# Design review: a minibinder against HolC

The target is HolC from Aquaspirillaceae.

Target sequence: MTRVDFYHHVADPLSFACKLTRTVIGKGERLTVLFADEAALGAFDTRLWSVPAQGFVPHVRLDDPLAAETPVLLATSLPEVPPTGVLLNLSLGEPAGFPAWPRILEIVGEDAGQLDRAREVARAYKRAGLDTVYHDMTGK

Starting binder sequence: MKEVIKELKEITGKDAEEIEKVLNELLKKAKISSKLELIKVVGEQASKLAKNEEQLKKVWKIFWKLAVTQ

This is the structural model for those sequences.
């Protein structure tokens, strides 16, 4: 059964996404990060490189020849057969084929638009009967 | 190996002897490293050659490819 972890009241979603990525791969897990568009992917890529040296994160695009060997995969769309591991959903909507993932991570910023999109996605997860856990990031 | 050294010279401006020393240490450490340790090893070795973030991105990917395709 897919587990969904919602991190809400996140002050800086991009920085938190990078931290969460490090946590996931530090546990030996593989992470796929889904973006709404190429601009969002580019911003994440840039931020991921600007963290301290001890935090280097091997990452490639999902269609890269090294994808099978690389712990972090970046994409703007998911293939029909997704990679295994954890999905970090940084898109603006419901991930295609989400029940196939054992675990999904959601980040919710503080603006009204992100709250509205999070509510829509959470409804989709609830209708599918997924196990959803909420993490209040206020003051963190 | 010769093509990797040439590519790293173009990226970093370092001489071939220095590059070869770093590459040999990378491959030596990679043989005995777990997957999690390999992430750290690749980052550490790439930082020895790259003098800025732009160079680090390029060097790191070359090193990662070498480390995981052995």

All structures and outcomes described here are computational predictions, assessed at the binding interface and not measured.

## Helices 3 and 4 at target W49, F56 and P58

The first design makes W60G in binder helix 4, removing a tryptophan that lies against target W49, P58 and H59. Predicted affinity increases over the starting binder, and this design becomes the parent sequence, the one on which further mutations are made and judged. The glycine only grazes target F56, but binder I39 and V42 now reach that ring. Binder E53 shifts from target W49 to S50, and binder K61 loses its salt bridge to target D64. Removing the bulky indole probably lets helix 3 settle closer to the target.

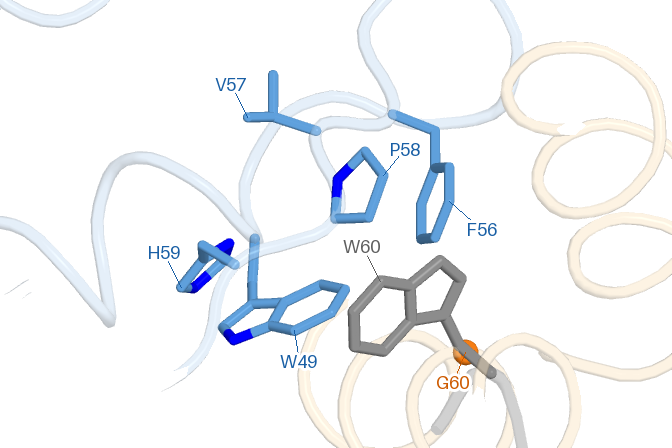
W60G beside target W49, F56, P58 and H59, with the old side chain in gray, the new one in orange and target residues in blue. The close-ups each come from a single predicted structure, whose polar contacts are dashed; the text counts only contacts that most of the models share.

The next design pairs I39G in helix 3 with F63L in helix 4. Binder I39 rests on target F56 and P58, while F63 has no consistent target contact. Engineered into the parent sequence, the pair loosens predicted binding and is dropped. G39 keeps only faint contact, L63 makes no steady contact, and binder L36 and E53 lose target G28 and S50, respectively. Lost isoleucine packing is the likelier cause, though the mutations are not tested separately.

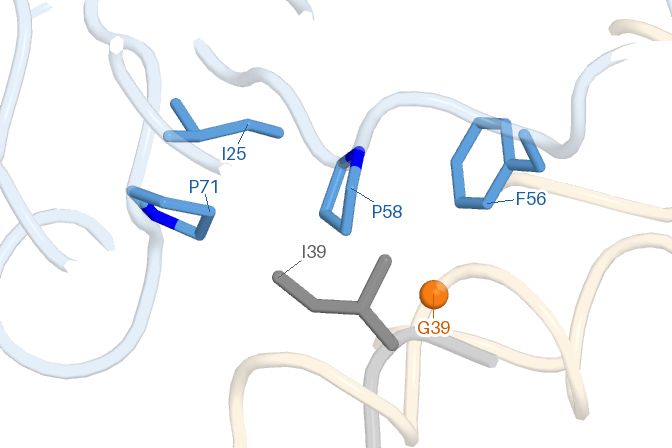
I39G with target I25, F56, P58 and P71.

K57I replaces a helix 4 lysine that forms a salt bridge with target D45 and leans on target W49. The model says this weakens the interface, so the lysine stays. Isoleucine still touches W49 but cannot pair with D45, and binder L36 loses target G28. The position may suit a flexible, charged side chain better than a hydrophobic one.

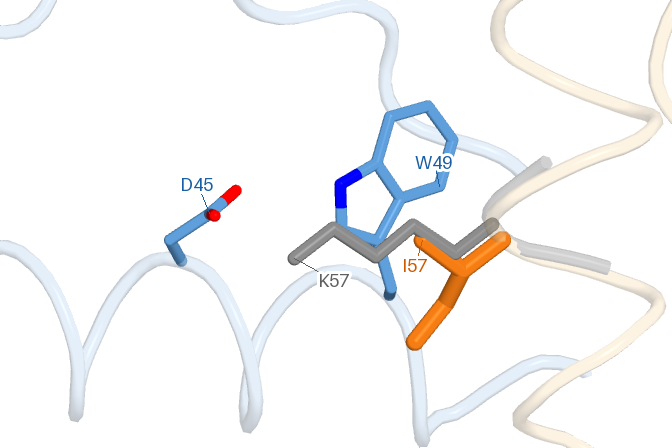
K57I with target D45 and W49.

## Helix 4 at target P58, T70 and P71

W64Y changes a helix 4 tryptophan that sits against target P58, T70 and P71 and hydrogen-bonds to T70. If it were made, binding would probably be severely compromised, and it is not adopted. The binder can no longer be placed reliably on the target, so its new contacts are unknown. Tyrosine's smaller ring presumably cannot reproduce the indole's combination of packing and hydrogen bonding.

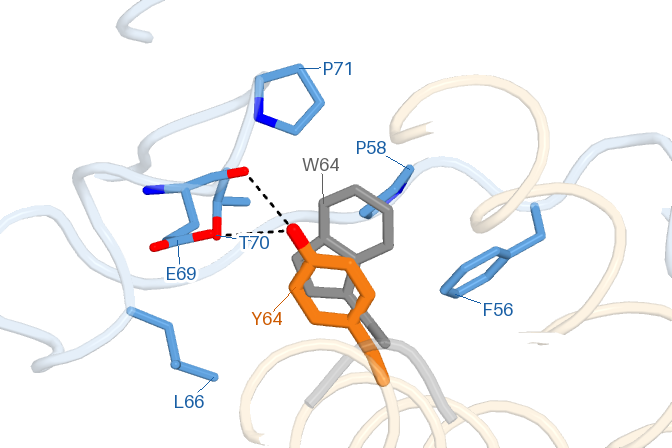
W64Y with target F56, P58, T70 and P71.

W64I puts a branched aliphatic side chain in place of the same tryptophan. Predicted affinity falls sharply relative to the parent sequence, which keeps W64. Again there is no trustworthy bound arrangement. Isoleucine has neither a flat ring nor a side-chain hydrogen-bond donor, which suggests that hydrophobicity alone is insufficient beside the target's prolines.

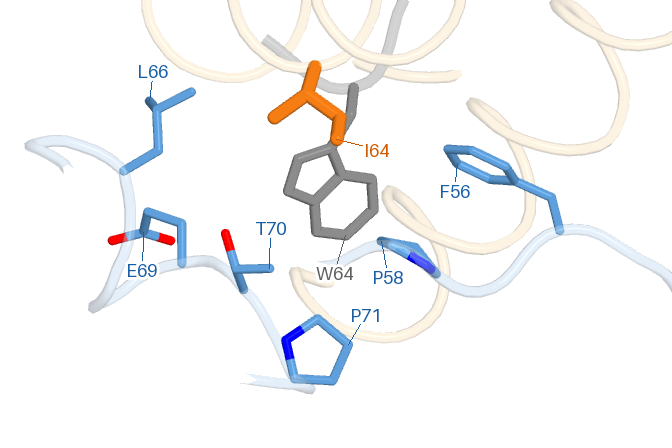
W64I with target F56, P58, T70 and P71.

## Helix 3 at target F56, E69 and G26

V42L lengthens a helix 3 valine that touches target F56. In the parent sequence, this mutation greatly loosens modelled binding and is discarded. Leucine still meets F56, and the only contact lost is between binder L36 and target G28. The contacts do not explain so large a drop.

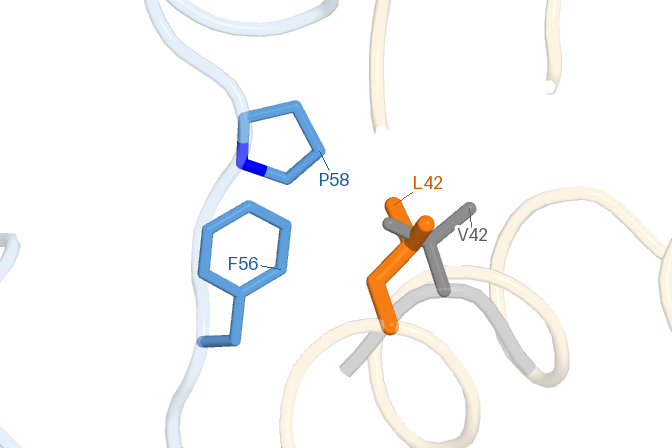
V42L with target F56 and P58.

K35R alters a helix 3 lysine that forms a salt bridge with target E69 and a hydrogen bond to its backbone. The model leaves the interface about as strong as before, and the parent sequence is retained. Arginine keeps the salt bridge without the backbone bond, while binder E53 gains target P52 and binder W64 gains target F56. These small changes may offset one another.

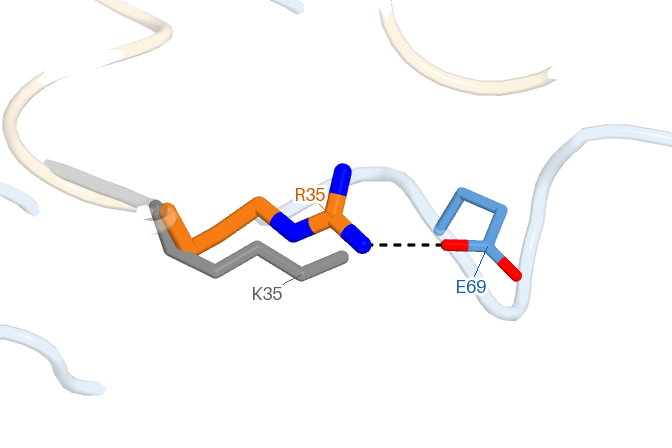
K35R with target E69.

L36Y replaces the helix 3 leucine lying over target G26 and G28. With this mutation, binding would probably be compromised, so it is set aside. Tyrosine touches only G26. Glycines present mostly bare backbone, which a rigid ring may fit less comfortably than leucine does.

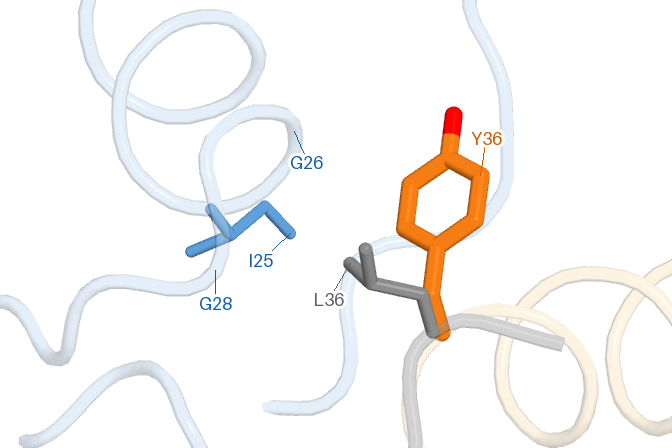
L36Y with target I25, G26 and G28.

G43Y adds a ring at a helix 3 position that only brushes target A53 and F56. Computed affinity decreases relative to the parent sequence, and the glycine stays. Tyrosine makes fuller contact with both target residues, but binder L36 loses target G26. The added bulk may lever another part of the helix away from the surface.

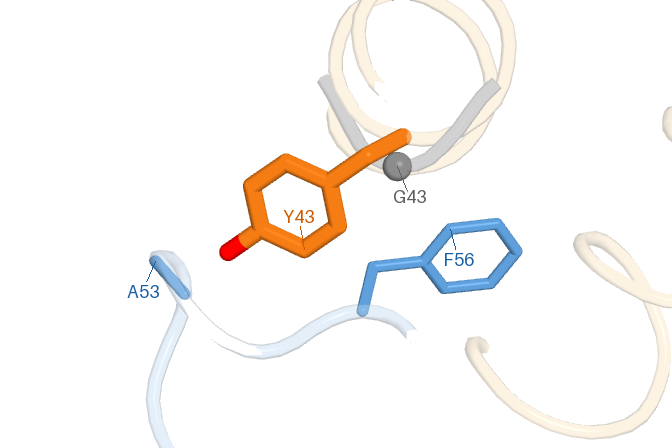
G43Y with target A53 and F56.

L36F returns to the binder leucine over target G26 and G28. Engineered into the parent sequence, it loosens predicted binding and is not kept. Phenylalanine touches both glycines, so lost contacts do not account for the result. Taken with L36Y, it suggests that the aromatic ring is the difficulty, with or without a hydroxyl.

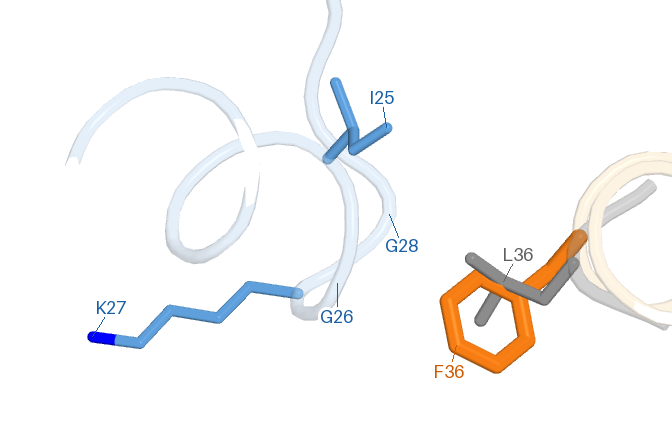
L36F with target I25, G26, K27 and G28.

## Helix 4 at target T70

W64T substitutes a small polar residue for the binder tryptophan that covers target P58, T70 and P71. The model says the interface is greatly weakened, and it finds no dependable placement for the binder. Threonine can donate a hydrogen bond but probably lacks the reach and surface needed here. Since aromatic, aliphatic and polar replacements all fare badly, the indole itself appears to matter, and W64 remains.

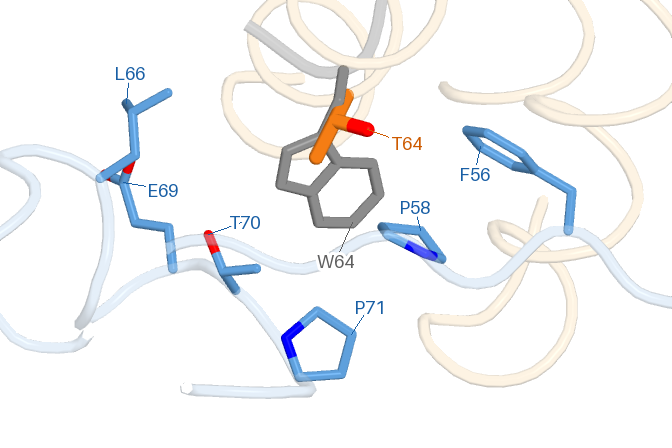
W64T with target F56, P58, T70 and P71.

## The target surface from W49 to F56

The next design combines V42Y in helix 3 with L56K in helix 4. Binder V42 touches target F56, while binder L56 only skims target W49 and V51. If both mutations were made, binding would probably be improved, and the design becomes the parent sequence.

Binder Y42 spans target F56 and P58. Binder K56 lies along target F56 and hydrogen-bonds to the backbone of target W49, P52, A53 and G55. Binder A46 also gains target F56, and binder I39 trades that ring for target P71. The lysine's ammonium group plausibly suits the carbonyl oxygens exposed where the target helix turns into a loop, but this design cannot divide the credit between the mutations.

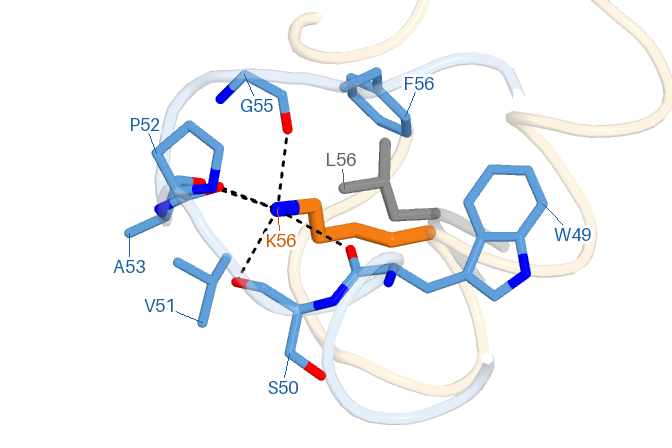
L56K with target W49, P52, A53, G55 and F56.

E53L replaces a helix 4 glutamate that touches target S50. Predicted affinity increases over the parent sequence, and the mutation is carried forward. Leucine keeps S50 and adds target W49, although binder K57 loses its salt bridge with target D45. Covering the indole with a nonpolar side chain appears to be worth more than that charge pair.

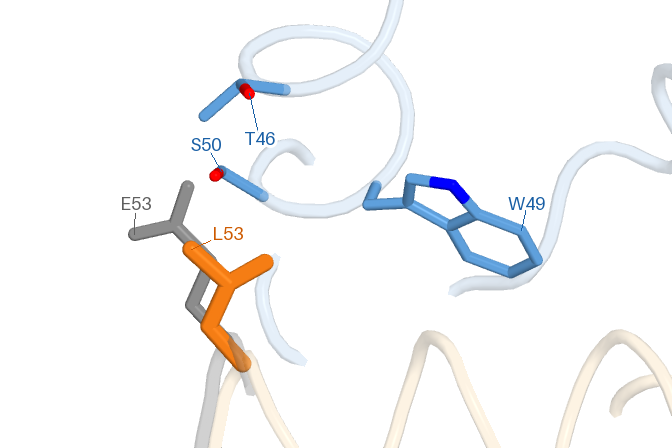
E53L with target T46, W49 and S50.

L53Q and K56Y are then made together in helix 4, replacing the leucine on target W49 and S50 and the lysine bonded to the target backbone. In the parent sequence, they greatly loosen predicted binding, and neither is kept. Binder Q53 touches target W49 and hydrogen-bonds to the backbone of target T46 and W49, and binder K57 regains target D45. Binder Y56 meets target W49 and F56 but makes none of the lysine's hydrogen bonds, while binder A46 and S47 lose target F56. Those losses probably outweigh the gains, though either mutation could contribute.

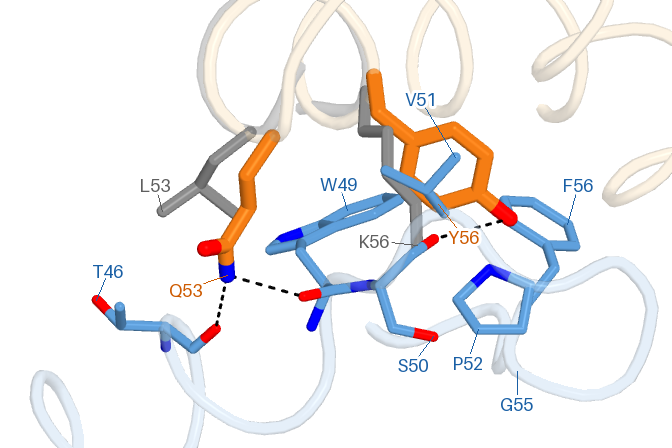
L53Q and K56Y with target T46, W49, P52, G55 and F56.

## Helix 3 at target P58 and P71

I39E and K57R change the helix 3 isoleucine on target P58 and P71 and the helix 4 lysine on target W49. The model says the pair weakens the interface, so the parent sequence stands. Both new residues keep those contacts, and R57 adds a hydrogen bond to target T46. Binder K35 gains a salt bridge to target E69, while binder L36 loses target G26. A carboxylate against nonpolar proline rings is a plausible cost, but its effect is not isolated.

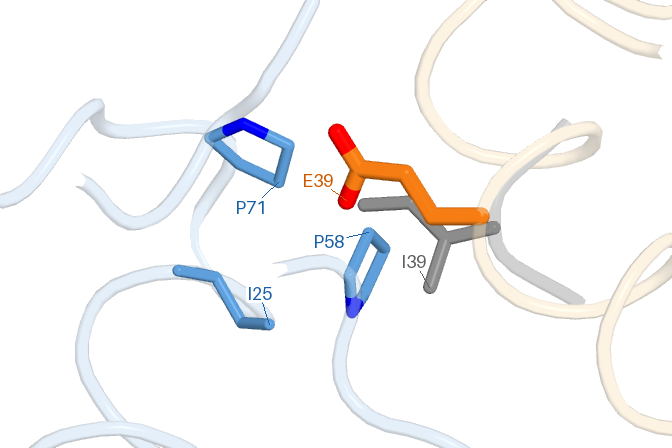
I39E with target I25, P58 and P71.

Y42F removes the hydroxyl from the binder tyrosine spanning target F56 and P58. Binding would probably be compromised, and Y42 stays. Phenylalanine keeps both contacts, but binder S47 loses target F56. No hydrogen bond from the hydroxyl to the target is seen, so it may help indirectly by positioning the ring or the helix.

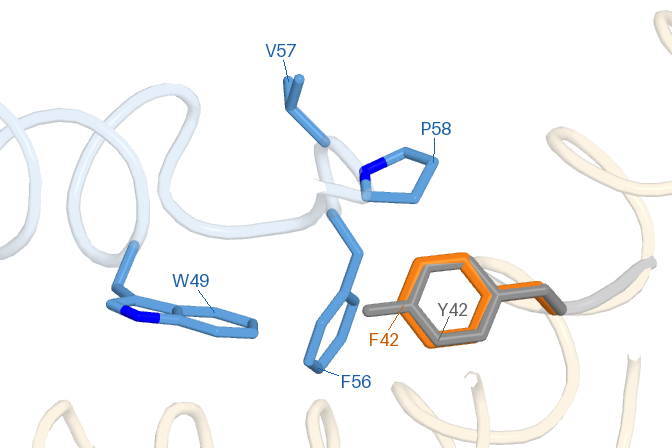
Y42F with target W49, F56, V57 and P58.

## Helix 4 at target W49 and F56

L36S and G60L replace the helix 3 leucine on target G26 and the helix 4 glycine that lightly meets target W49 and F56. Predicted affinity drops steeply relative to the parent sequence, and both are discarded. The complex is too uncertain for its contacts to be read. Leucine at position 60 may restore the crowding that W60G seemed to relieve, although losing L36 could also matter.

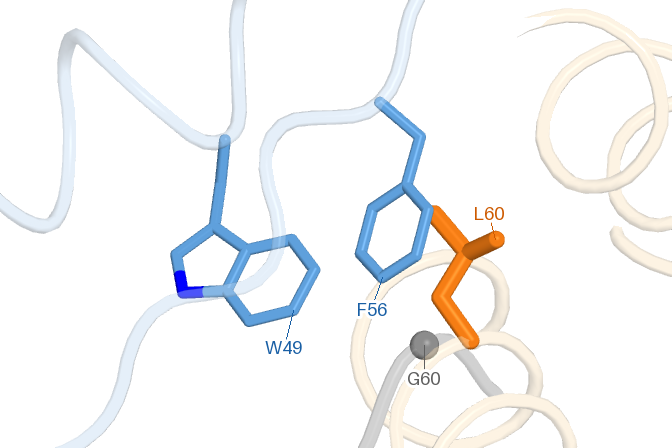
G60L with target W49 and F56.

K57F puts a ring in place of the binder lysine resting on target W49. Engineered into the parent sequence, it loosens modelled binding and is rejected. Phenylalanine keeps W49 and adds target T46, so the contacts alone do not explain the loss. Because the salt bridge to target D45 is already absent in this parent, the results for K57F and K57I may both reflect a partly exposed position that prefers a polar tip.

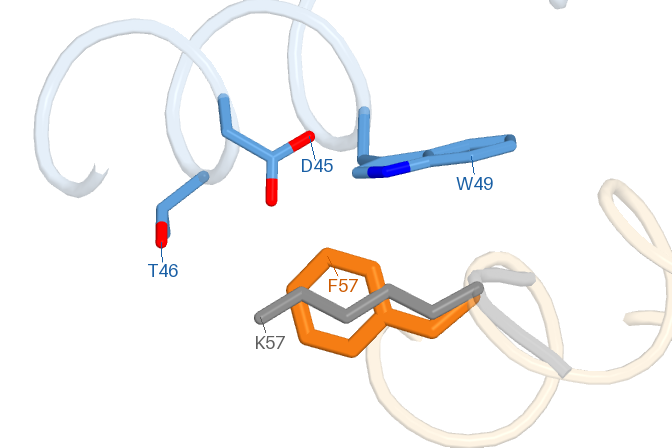
K57F with target D45, T46 and W49.

K56Y, now made alone, replaces the binder lysine that touches target F56 and bonds to the backbone of target W49, P52, A53 and G55. The model says it greatly weakens the interface, and K56 is retained. Tyrosine contacts only target W49, and binder I39, Y42 and A46 lose target P71, P58 and F56, respectively. The mutation is thus damaging without L53Q, suggesting that the lysine's hydrogen bonds also help hold helix 3 against the target.

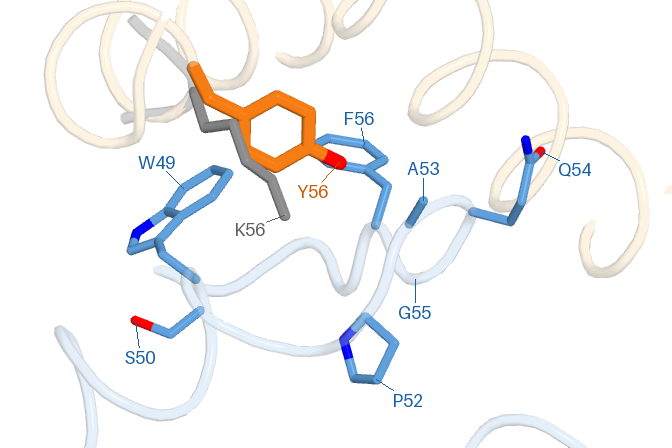
K56Y with target W49, P52, A53, G55 and F56.

## The whole interface

The best design carries W60G, V42Y, L56K and E53L. It is predicted to bind far better than the starting sequence, and its interface is modelled with confidence.

Final binder sequence: MKEVIKELKEITGKDAEEIEKVLNELLKKAKISSKLELIKVYGEQASKLAKNLEQKKKVGKIFWKLAVTQ

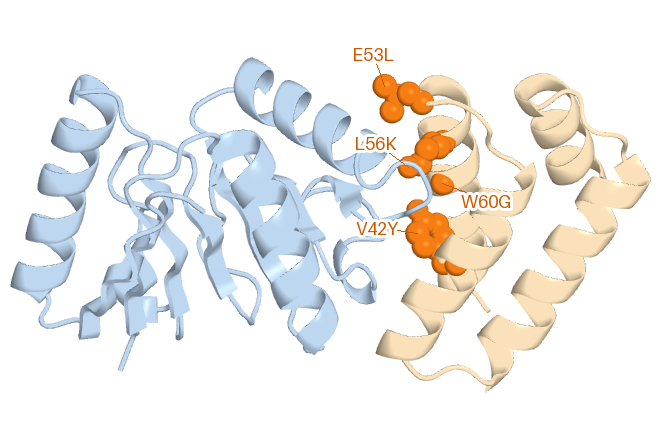
The final complex, with the target in pale blue, the binder in pale orange and side chains that differ from the start as orange spheres.

The predictions favor a binder anchored by two helix 4 residues: tryptophan at 64 against target P58, T70 and P71, and lysine at 56 reaching the target backbone between W49 and G55. Every tested replacement of either carries a large predicted cost. On the same helix, they favor leucine over glutamate at 53 beside target W49, lysine over hydrophobic residues at 57, and glycine at 60, which seems to permit a close approach.

On helix 3, they favor leucine at 36 over target G26, isoleucine at 39 against the target prolines, and tyrosine at 42, in the company of K56, across target F56 and P58. Binder position 35 accepts lysine or arginine about equally.

The predictions argue against aromatic rings at binder positions 36, 43, 56 and 57, and against leucine or phenylalanine at 42. Glycine or glutamate at 39, serine at 36 and leucine at 60 also look unfavorable, though that evidence comes only from paired mutations. Extra contacts alone do not ensure better predicted binding: this surface appears to reward nonpolar side chains fitted to its aromatic and proline rings, a donor for its exposed backbone, and enough room for both helices to sit close.